# Mutations in a minibinder against a bacterial nucleotidyltransferase domain-containing protein

The target was a bacterial nucleotidyltransferase domain-containing protein, or possibly one domain of it. Its site was a largely helical surface, with basic residues at one end, leucines in the middle and aspartates at the other end.

Target sequence: MKDTGLSVATINILVEAFSKYPEIDDVILYGSRAKGNYTSRSDIDLVVKGIISRHIISKILLDLDDSDILYSVDLQSYNDLKNQELIDHIDRVGIVLYKK

Starting 86-residue binder: QPLEEEYYRLERIYRRYRRMMRRLERALKELKPGKPGNPPKPPKPPKAPGSEGELEEILKELKKEFKKLKEQLRKLLKELLKQQQQ

Co-folded model of the target and the binder:
């Protein structure tokens, strides 16, 4: 029950979008919303675990741009991350937003 | 891979355009009547085009073009996903 500043409605939109793709194993929230130091303008920083193509990630982002989500969403593949400090941060304090 | 290159080139343009539109929307919200140096907004008939909401009309036209660009991206992406399935 960490305070991310995200409403139940926002989380439900995200979960529904991810649930369409069996390639997704996990979606993990990181950044300011995971640390609890977000502002009203903070993005939703997400990383996806799974065998997922760049095209499917782009499609999810286009779909989310059509949604009622008030914030900008950033979505990257965990396997594409290059910065080890970021990877360690996600592994340590990331919040699982969607699983399966 | 000409289709893939075209898609991601347009996607970069789309993301930049979206960022610019957010900045414009924020700037329009910061224009408040009654500030020193800002003239009061005159009342205008609701049906008259012109200087009333001229910036709002520009934003509306930009949103139309943004929607068209998004639709173009969706069509190209649909084709890319079909090629990925082959």
């Amino acid at each position: 029950m960490k305070d991310t500043g995200l409403s139940v409605a926002t989380i439900n939109i995200l979960v529904e979008a991810f649930s369409k793709y069996p390639e997704i194993d996990d979606v993990i929230l990181y950044g300011s919303r995971a640390k609890g130091n977000y502002t009203s303008r903070s993005d939703i920083d997400l990383v996806v675990k799974g065998i997922i193509s760049r095209h499917i990630i782009s499609k999810i982002l286009l779909d989310l741009d059509d949604s009622d989500i008030l914030y900008s969403v950033d979505l990257q593949s965990y396997n594409d991350l290059k910065n080890q400090e970021l990877i360690d941060h996600i592994d340590r304090v990331g919040i699982v937003l969607y699983k399966k | 891979q000409p289709l893939e290159e075209e898609y991601y080139r347009l996607e970069r343009i789309y993301r930049r355009y979206r960022r610019m539109m957010r900045r414009l929307e924020r700037a329009l919200k910061e224009l408040k009547p009654g500030k020193p140096g800002n003239p009061p907004k005159p009342p205008k008939p609701p049906k008259a085009p012109g200087s009333e909401g001229e910036l709002e009309e520009i934003l509306k036209e930009l949103k139309k073009e943004f929607k068209k660009l998004k639709e173009q991206l969706r069509k190209l992406l649909k084709e890319l996903l079909k090629q990925q399935q082959q």

All complexes were modelled, and all outcomes were predicted from them rather than measured.

Initially, binder helix 1 placed Glu4 and Tyr8 against target His55, Tyr7 and Glu11 against target Ser58, and Tyr14, Arg15 and Arg18 against target Asp65. Helix 2 laid leucines over target His55, Lys59 and Leu62, and paired Lys70 and Arg74 with target aspartates. Each mutant of the binder was compared with the parent sequence, meaning the best design at that point.

## Mutant 1

Tyr8Asp/Tyr14Phe/Arg26Lys greatly underperformed in silico and yielded no reliable complex. On binder helix 1, Tyr8 had packed against and hydrogen-bonded to target Arg54 and His55, Tyr14 had hydrogen-bonded to target Asp65, and Arg26 had sat near the like-charged target Arg41. Losing the Tyr8 ring or the Tyr14 hydroxyl may have been responsible.

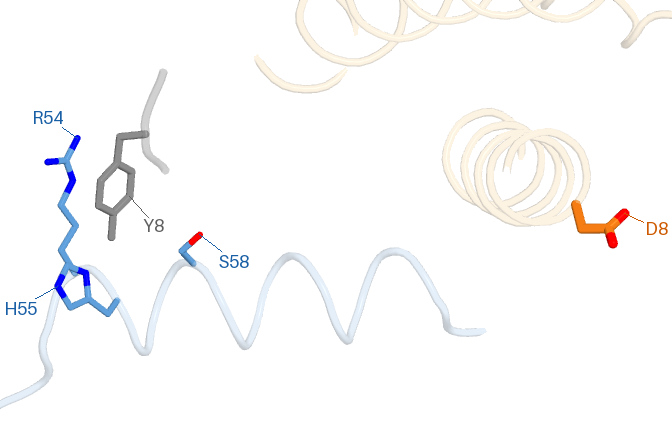
Tyr8Asp is laid onto the parent pose, with the old side chain gray, the new one orange and target Arg54, His55 and Ser58 blue. Each close-up shows one of several predicted models, with close polar atoms joined by dashes; the text goes by what most predictions agree on, which may be fewer bonds.

## Mutant 2

With Tyr8Asn/Pro39Lys/Leu80Val, the modelled interface deteriorated sharply, leaving the binder's placement uncertain. Binder Tyr8 and helix 2 residue Leu80 had both rested against target His55, whereas loop residue Pro39 had made no lasting contact. The smaller asparagine and valine may have left that histidine poorly covered.

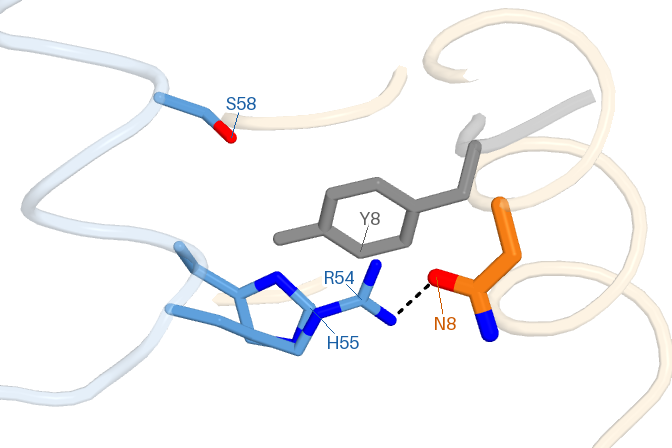
Tyr8Asn is shown beside target Arg54, His55 and Ser58.

## Mutant 3

Glu4Asp/Arg15Tyr/Arg18Lys was expected to reduce affinity greatly, and no dependable pose emerged. Binder Glu4 had leaned on target His55, while both arginines had formed salt bridges with target Asp65. Tyrosine removed a positive charge, and the other mutations preserved charge but shortened reach, possibly loosening helix 1 at both sites.

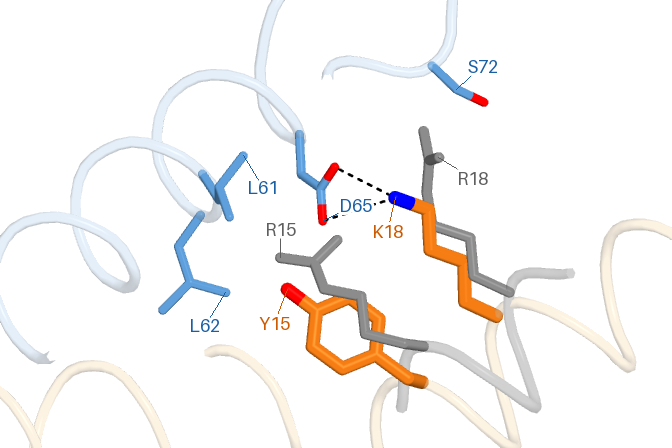
Arg18Lys and Arg15Tyr appear with target Leu61, Leu62, Asp65 and Ser72.

## Mutant 4

Glu30Asp performed about as well as the parent sequence in silico and was not retained. Neither side chain at this helix 1 position touched the target consistently, which probably made the shorter acid tolerable.

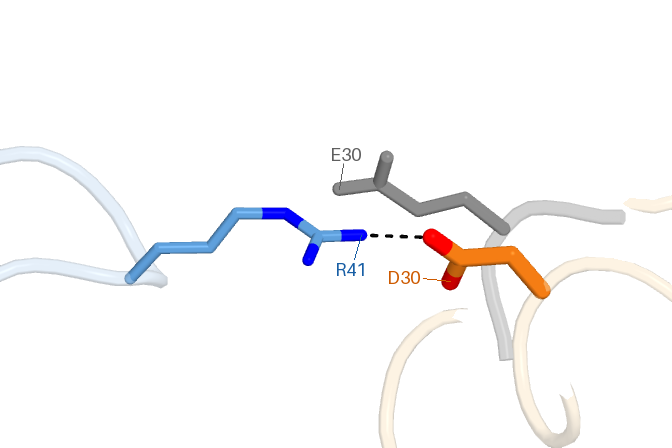
Glu30Asp is shown near target Arg41, with the parent laid onto the mutant pose.

## Mutant 5

Arg22Phe/Leu77Tyr/Leu81Phe underperformed severely in silico and could not be placed with confidence. Binder Arg22 had hydrogen-bonded to target Ser72, which a phenylalanine side chain cannot do. On helix 2, both leucines had contacted target His55, and Leu77 also met target Lys59. The lost bond or crowding by a larger ring could have contributed, but these effects were not separated.

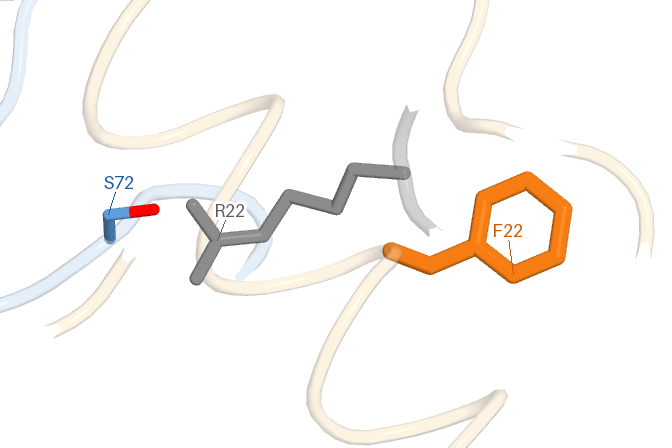
Arg22Phe is overlaid on the parent pose beside target Ser72.

## Mutant 6

Glu4Lys alone caused the modelled interface to deteriorate drastically, with no credible pose remaining. Near the start of binder helix 1, Glu4 had packed against target His55. Reversing its charge plausibly introduced repulsion from the neighbouring target Arg54.

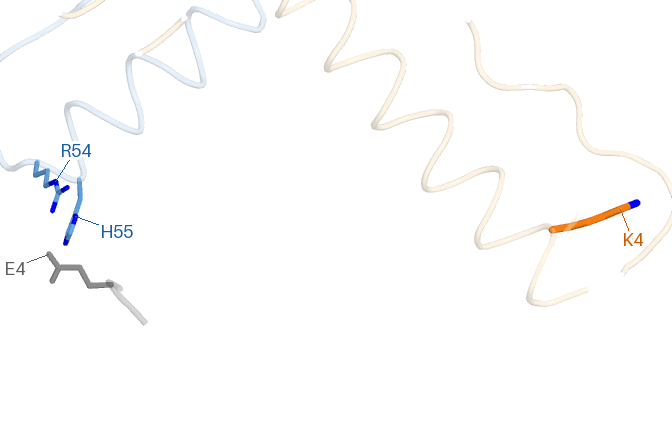
Glu4Lys is laid onto the parent pose near target Arg54 and His55.

## Mutant 7

For Pro33Asp, a large reduction in affinity was expected, and the complex was poorly defined. This binder loop residue had no persistent target contact, so the contacts did not explain the result. Proline's restricted backbone may have helped organize the loop.

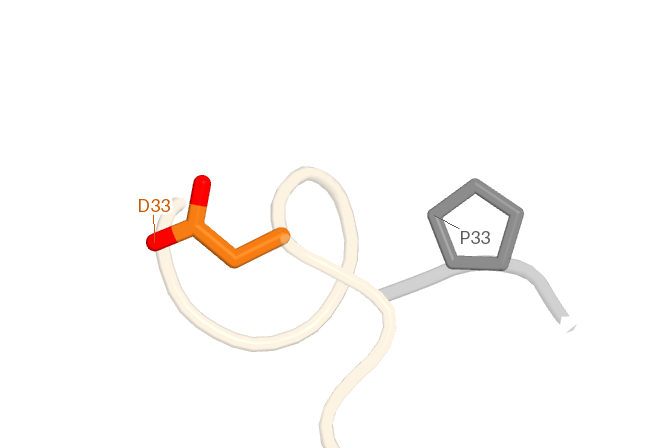
Pro33Asp is overlaid on the parent pose, with no target residue close enough to draw.

## Mutant 8

Tyr8Trp/Arg15Gln/Arg18Leu underperformed by a wide margin in silico, giving no trustworthy pose. The neutral replacements could not reproduce the salt bridges from binder Arg15 and Arg18 to target Asp65. Tryptophan, although aromatic, may also have fitted poorly where Tyr8 had met target Arg54 and His55.

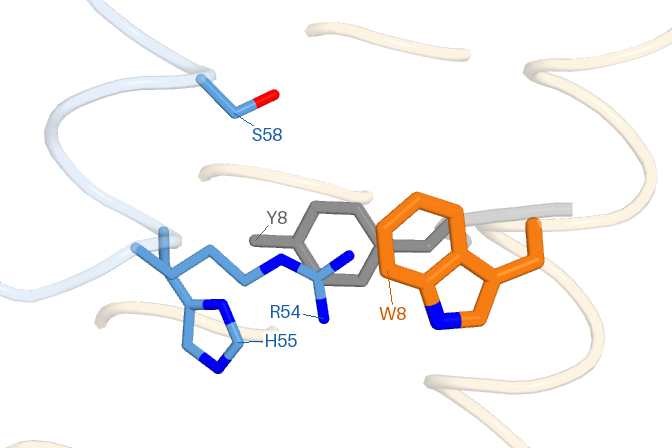
Tyr8Trp is laid onto the parent pose beside target Arg54, His55 and Ser58.

## Mutant 9

Lys70Ser was expected to reduce affinity. On binder helix 2, lysine had formed a salt bridge with target Asp66, whereas the short, neutral serine only grazed target Leu62 and Asp66. Binder Arg22 also left target Ser72 and paired with target Asp65, whose salt bridge with binder Arg18 disappeared. The missing lysine charge was the likeliest cause.

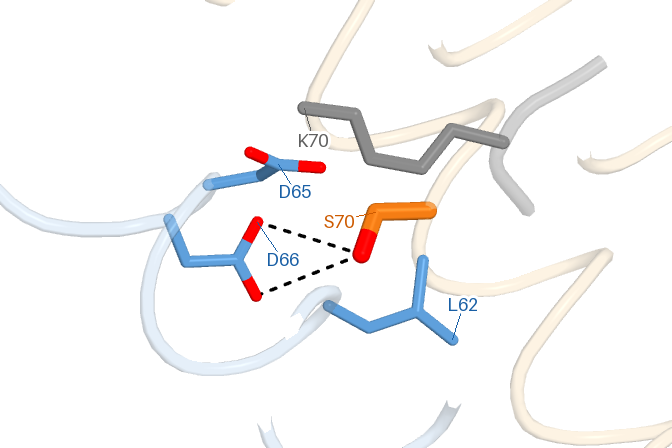
Lys70Ser appears with target Leu62, Asp65 and Asp66.

## Mutant 10

Glu11Asn/Gly37Thr/Leu76Val outperformed the starting design in silico and became the parent sequence. Binder Asn11 preserved the hydrogen bond to target Ser58, while positions 37 (loop) and 76 (helix 2) remained without stable target contacts. Binder Tyr7 gained packing and a backbone hydrogen bond at target Arg54, and binder Glu4 exchanged packing for a hydrogen bond with target His55. Binder Tyr8 lost its bonds to the target backbone. The shorter, neutral asparagine may have let helix 1 reseat, although no mutation could be credited individually.

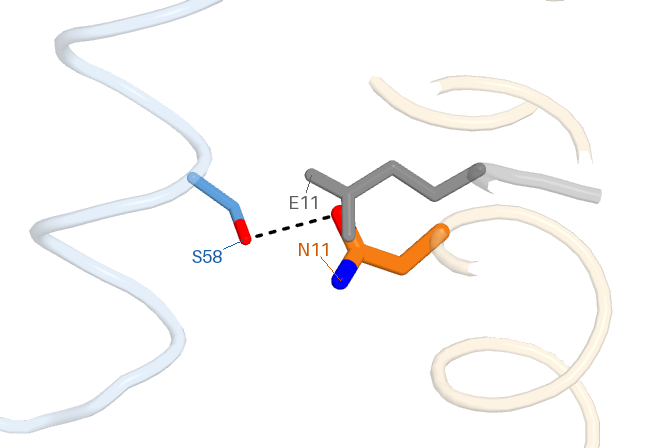
Glu11Asn is shown beside target Ser58.

## Mutant 11

After Arg15Met/Gly50Ala/Lys70Ser, the modelled interface deteriorated severely and lacked a convincing arrangement. Binder Arg15 had by then only brushed target Ile57, Ser58 and Leu61, and loop residue Gly50 had no regular contact. Binder Lys70 had packed against target Leu62 and paired with target Asp66. Its loss probably contributed, though Lys70Ser alone had been less damaging in the earlier parent.

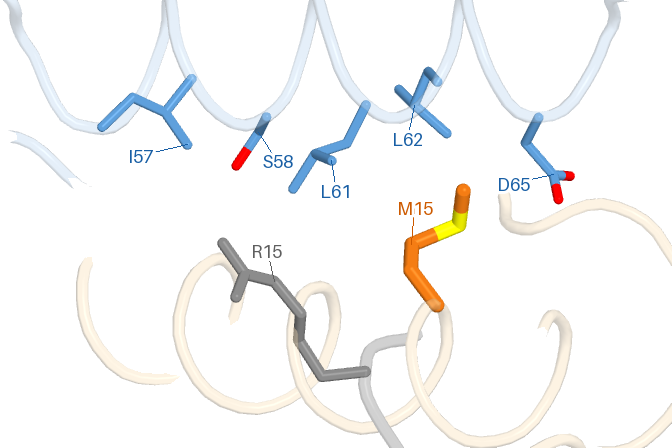
Arg15Met appears with target Ile57, Ser58, Leu61, Leu62 and Asp65.

## Mutant 12

Glu4Gln/Arg22Ser/Lys70Met was expected to reduce affinity sharply, and the binder's position became uncertain. Binder Glu4, Arg22 and Lys70 had formed salt bridges with target Arg54, Asp43 and Asp66, respectively. Every replacement was neutral, which probably weakened charge complementarity across the site.

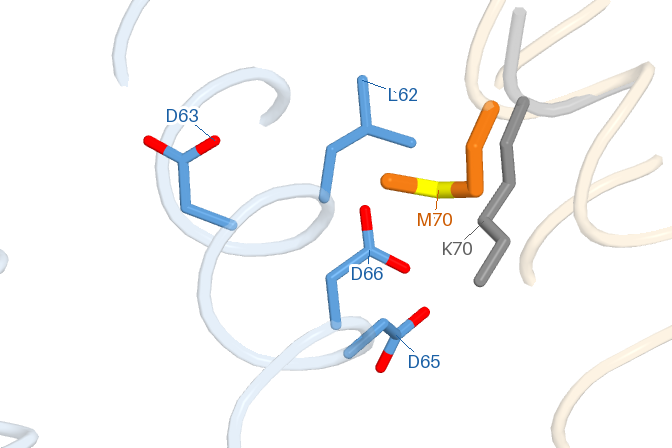
Lys70Met is overlaid on the parent pose near target Leu62, Asp63, Asp65 and Asp66.

## Mutant 13

In silico, Arg15Met/Arg26Asn/Leu80Val underperformed heavily and produced no reliable pose. Both binder arginines had made only glancing contacts, Arg26 with target Arg41, whereas binder Leu80 had packed against target His55. Valine, shorter and less suited to helices, was a plausible but unproven cause.

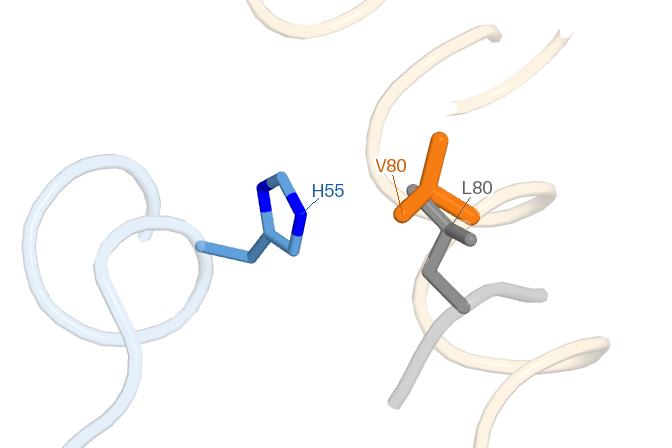
Leu80Val is shown beside target His55.

## Mutant 14

Leu81Phe was expected to enhance affinity and was carried into the parent sequence. Near the end of binder helix 2, leucine had packed against target Lys59; phenylalanine kept that contact and also reached target His55 and Ile56. The broader ring presumably covered this patch more fully. This suggested that the other mutations, or their combination with it, had harmed mutant 5, although the parent differed.

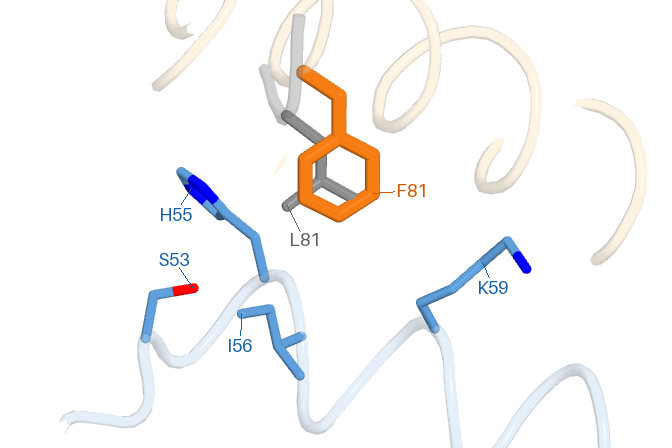
Leu81Phe appears with target Ser53, His55, Ile56 and Lys59.

## Mutant 15

With Tyr8Asp/Lys29Gly/Leu80Val, the modelled interface deteriorated greatly, and no clear binding mode remained. Binder Tyr8 had packed against and hydrogen-bonded to target Arg54, Lys29 had skimmed target Arg41, and Leu80 had contacted target His55. Aspartate complemented arginine in charge but, like valine, offered less packing surface. Glycine may also have destabilized helix 1.

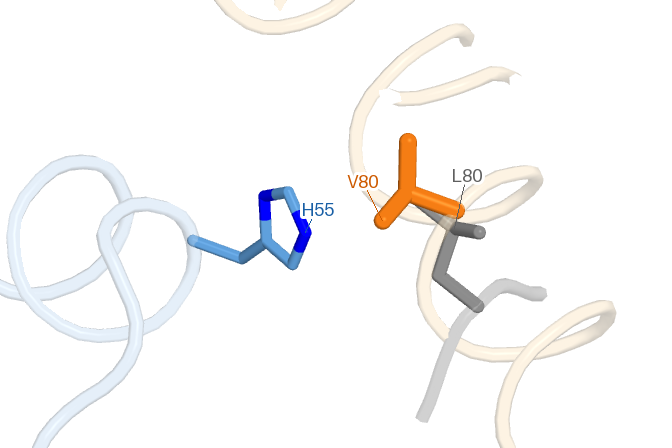
Leu80Val is drawn with target His55.

## Mutant 16

Arg15Met/Arg26Lys/Glu30Asp left predicted affinity essentially unchanged and was not adopted. Binder Met15 packed against target Leu61 as arginine had, while Lys26 and Asp30 preserved the salt bridges that their positions now made with target Asp43 and Arg41, respectively. Binder Arg74 lost its proximity to the like-charged target Lys59, and binder Gln84 lost a hydrogen bond to target His55, possibly offsetting changes. Position 15 apparently needed no charge in this parent.

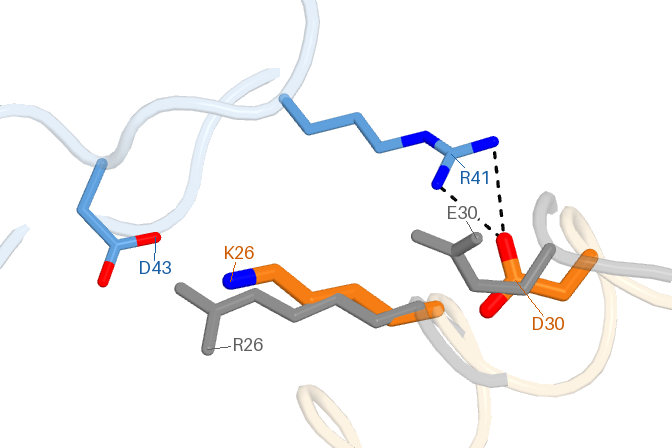
Arg26Lys and Glu30Asp appear with target Arg41 and Asp43.

## Mutant 17

Arg26Asn/Glu61Ala/Lys70Ser strongly underperformed in silico, without a dependable complex. Binder Arg26 and Lys70 had paired with target Asp43 and Asp66, respectively, whereas Glu61 on binder helix 2 had no sustained contact. Neutralizing both partners of those aspartates was a likely explanation.

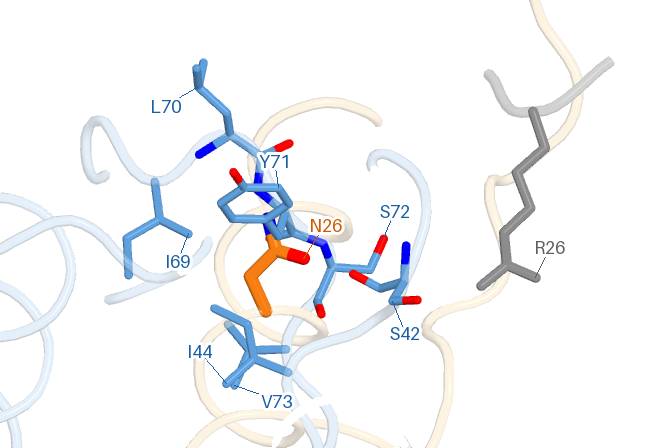
Arg26Asn is laid onto the parent pose near target residues including Ser42, Ile44, Tyr71 and Ser72.

## Mutant 18

Lys68Ala roughly matched the parent sequence in silico and was not kept. Neither residue at this helix 2 position engaged the target steadily, and alanine probably preserved the helix.

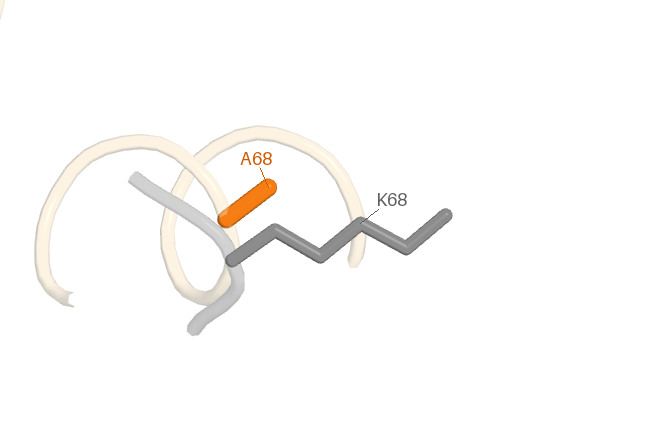
Lys68Ala is shown with no target residue near enough to draw.

## Final design and target preferences

The best design was mutant 14, carrying Glu11Asn/Gly37Thr/Leu76Val/Leu81Phe. It outperformed the starting design in silico, and its interface was predicted with confidence.

Final sequence: QPLEEEYYRLNRIYRRYRRMMRRLERALKELKPGKPTNPPKPPKPPKAPGSEGELEEILKELKKEFKKLKEQLRKVLKELFKQQQQ

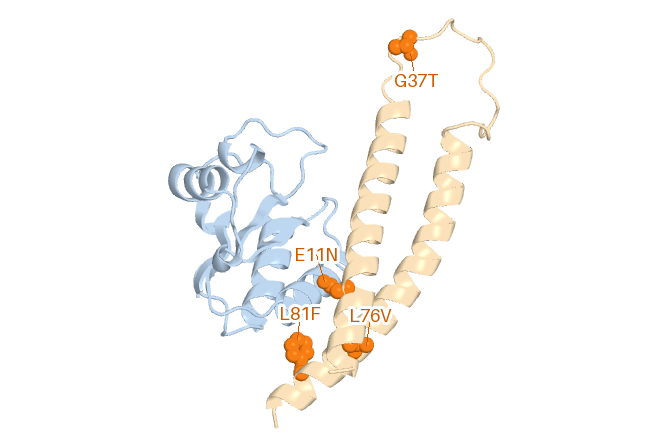
The final complex shows the target in pale blue and the binder in pale orange, with the mutated side chains as orange spheres.

The predictions favored hydrophobic cover around target His55, Ile56 and Lys59, supplied by binder Leu77, Leu80 and Phe81, the last being the only individually established improvement. Binder Tyr7, Tyr8 and Asn11 provided hydrogen bonds around target Arg54 and Ser58, while binder Tyr14 and Leu73 covered target Leu62.

They also favored complementary charges: an acid at binder position 4 near target Arg54, Lys70 and Arg74 facing target Asp66, Arg18 facing target Asp65, and basic residues at 22 and 26 facing target Asp43. Binder Met15, Lys26, Asp30 and Ala68 were tolerated.

Single mutations argued against reversing the charge of binder Glu4, shortening Lys70 to serine or replacing loop Pro33 with aspartate. Combined mutations argued, less conclusively, against replacing binder Tyr8, shortening Leu80 to valine or removing several salt bridges together.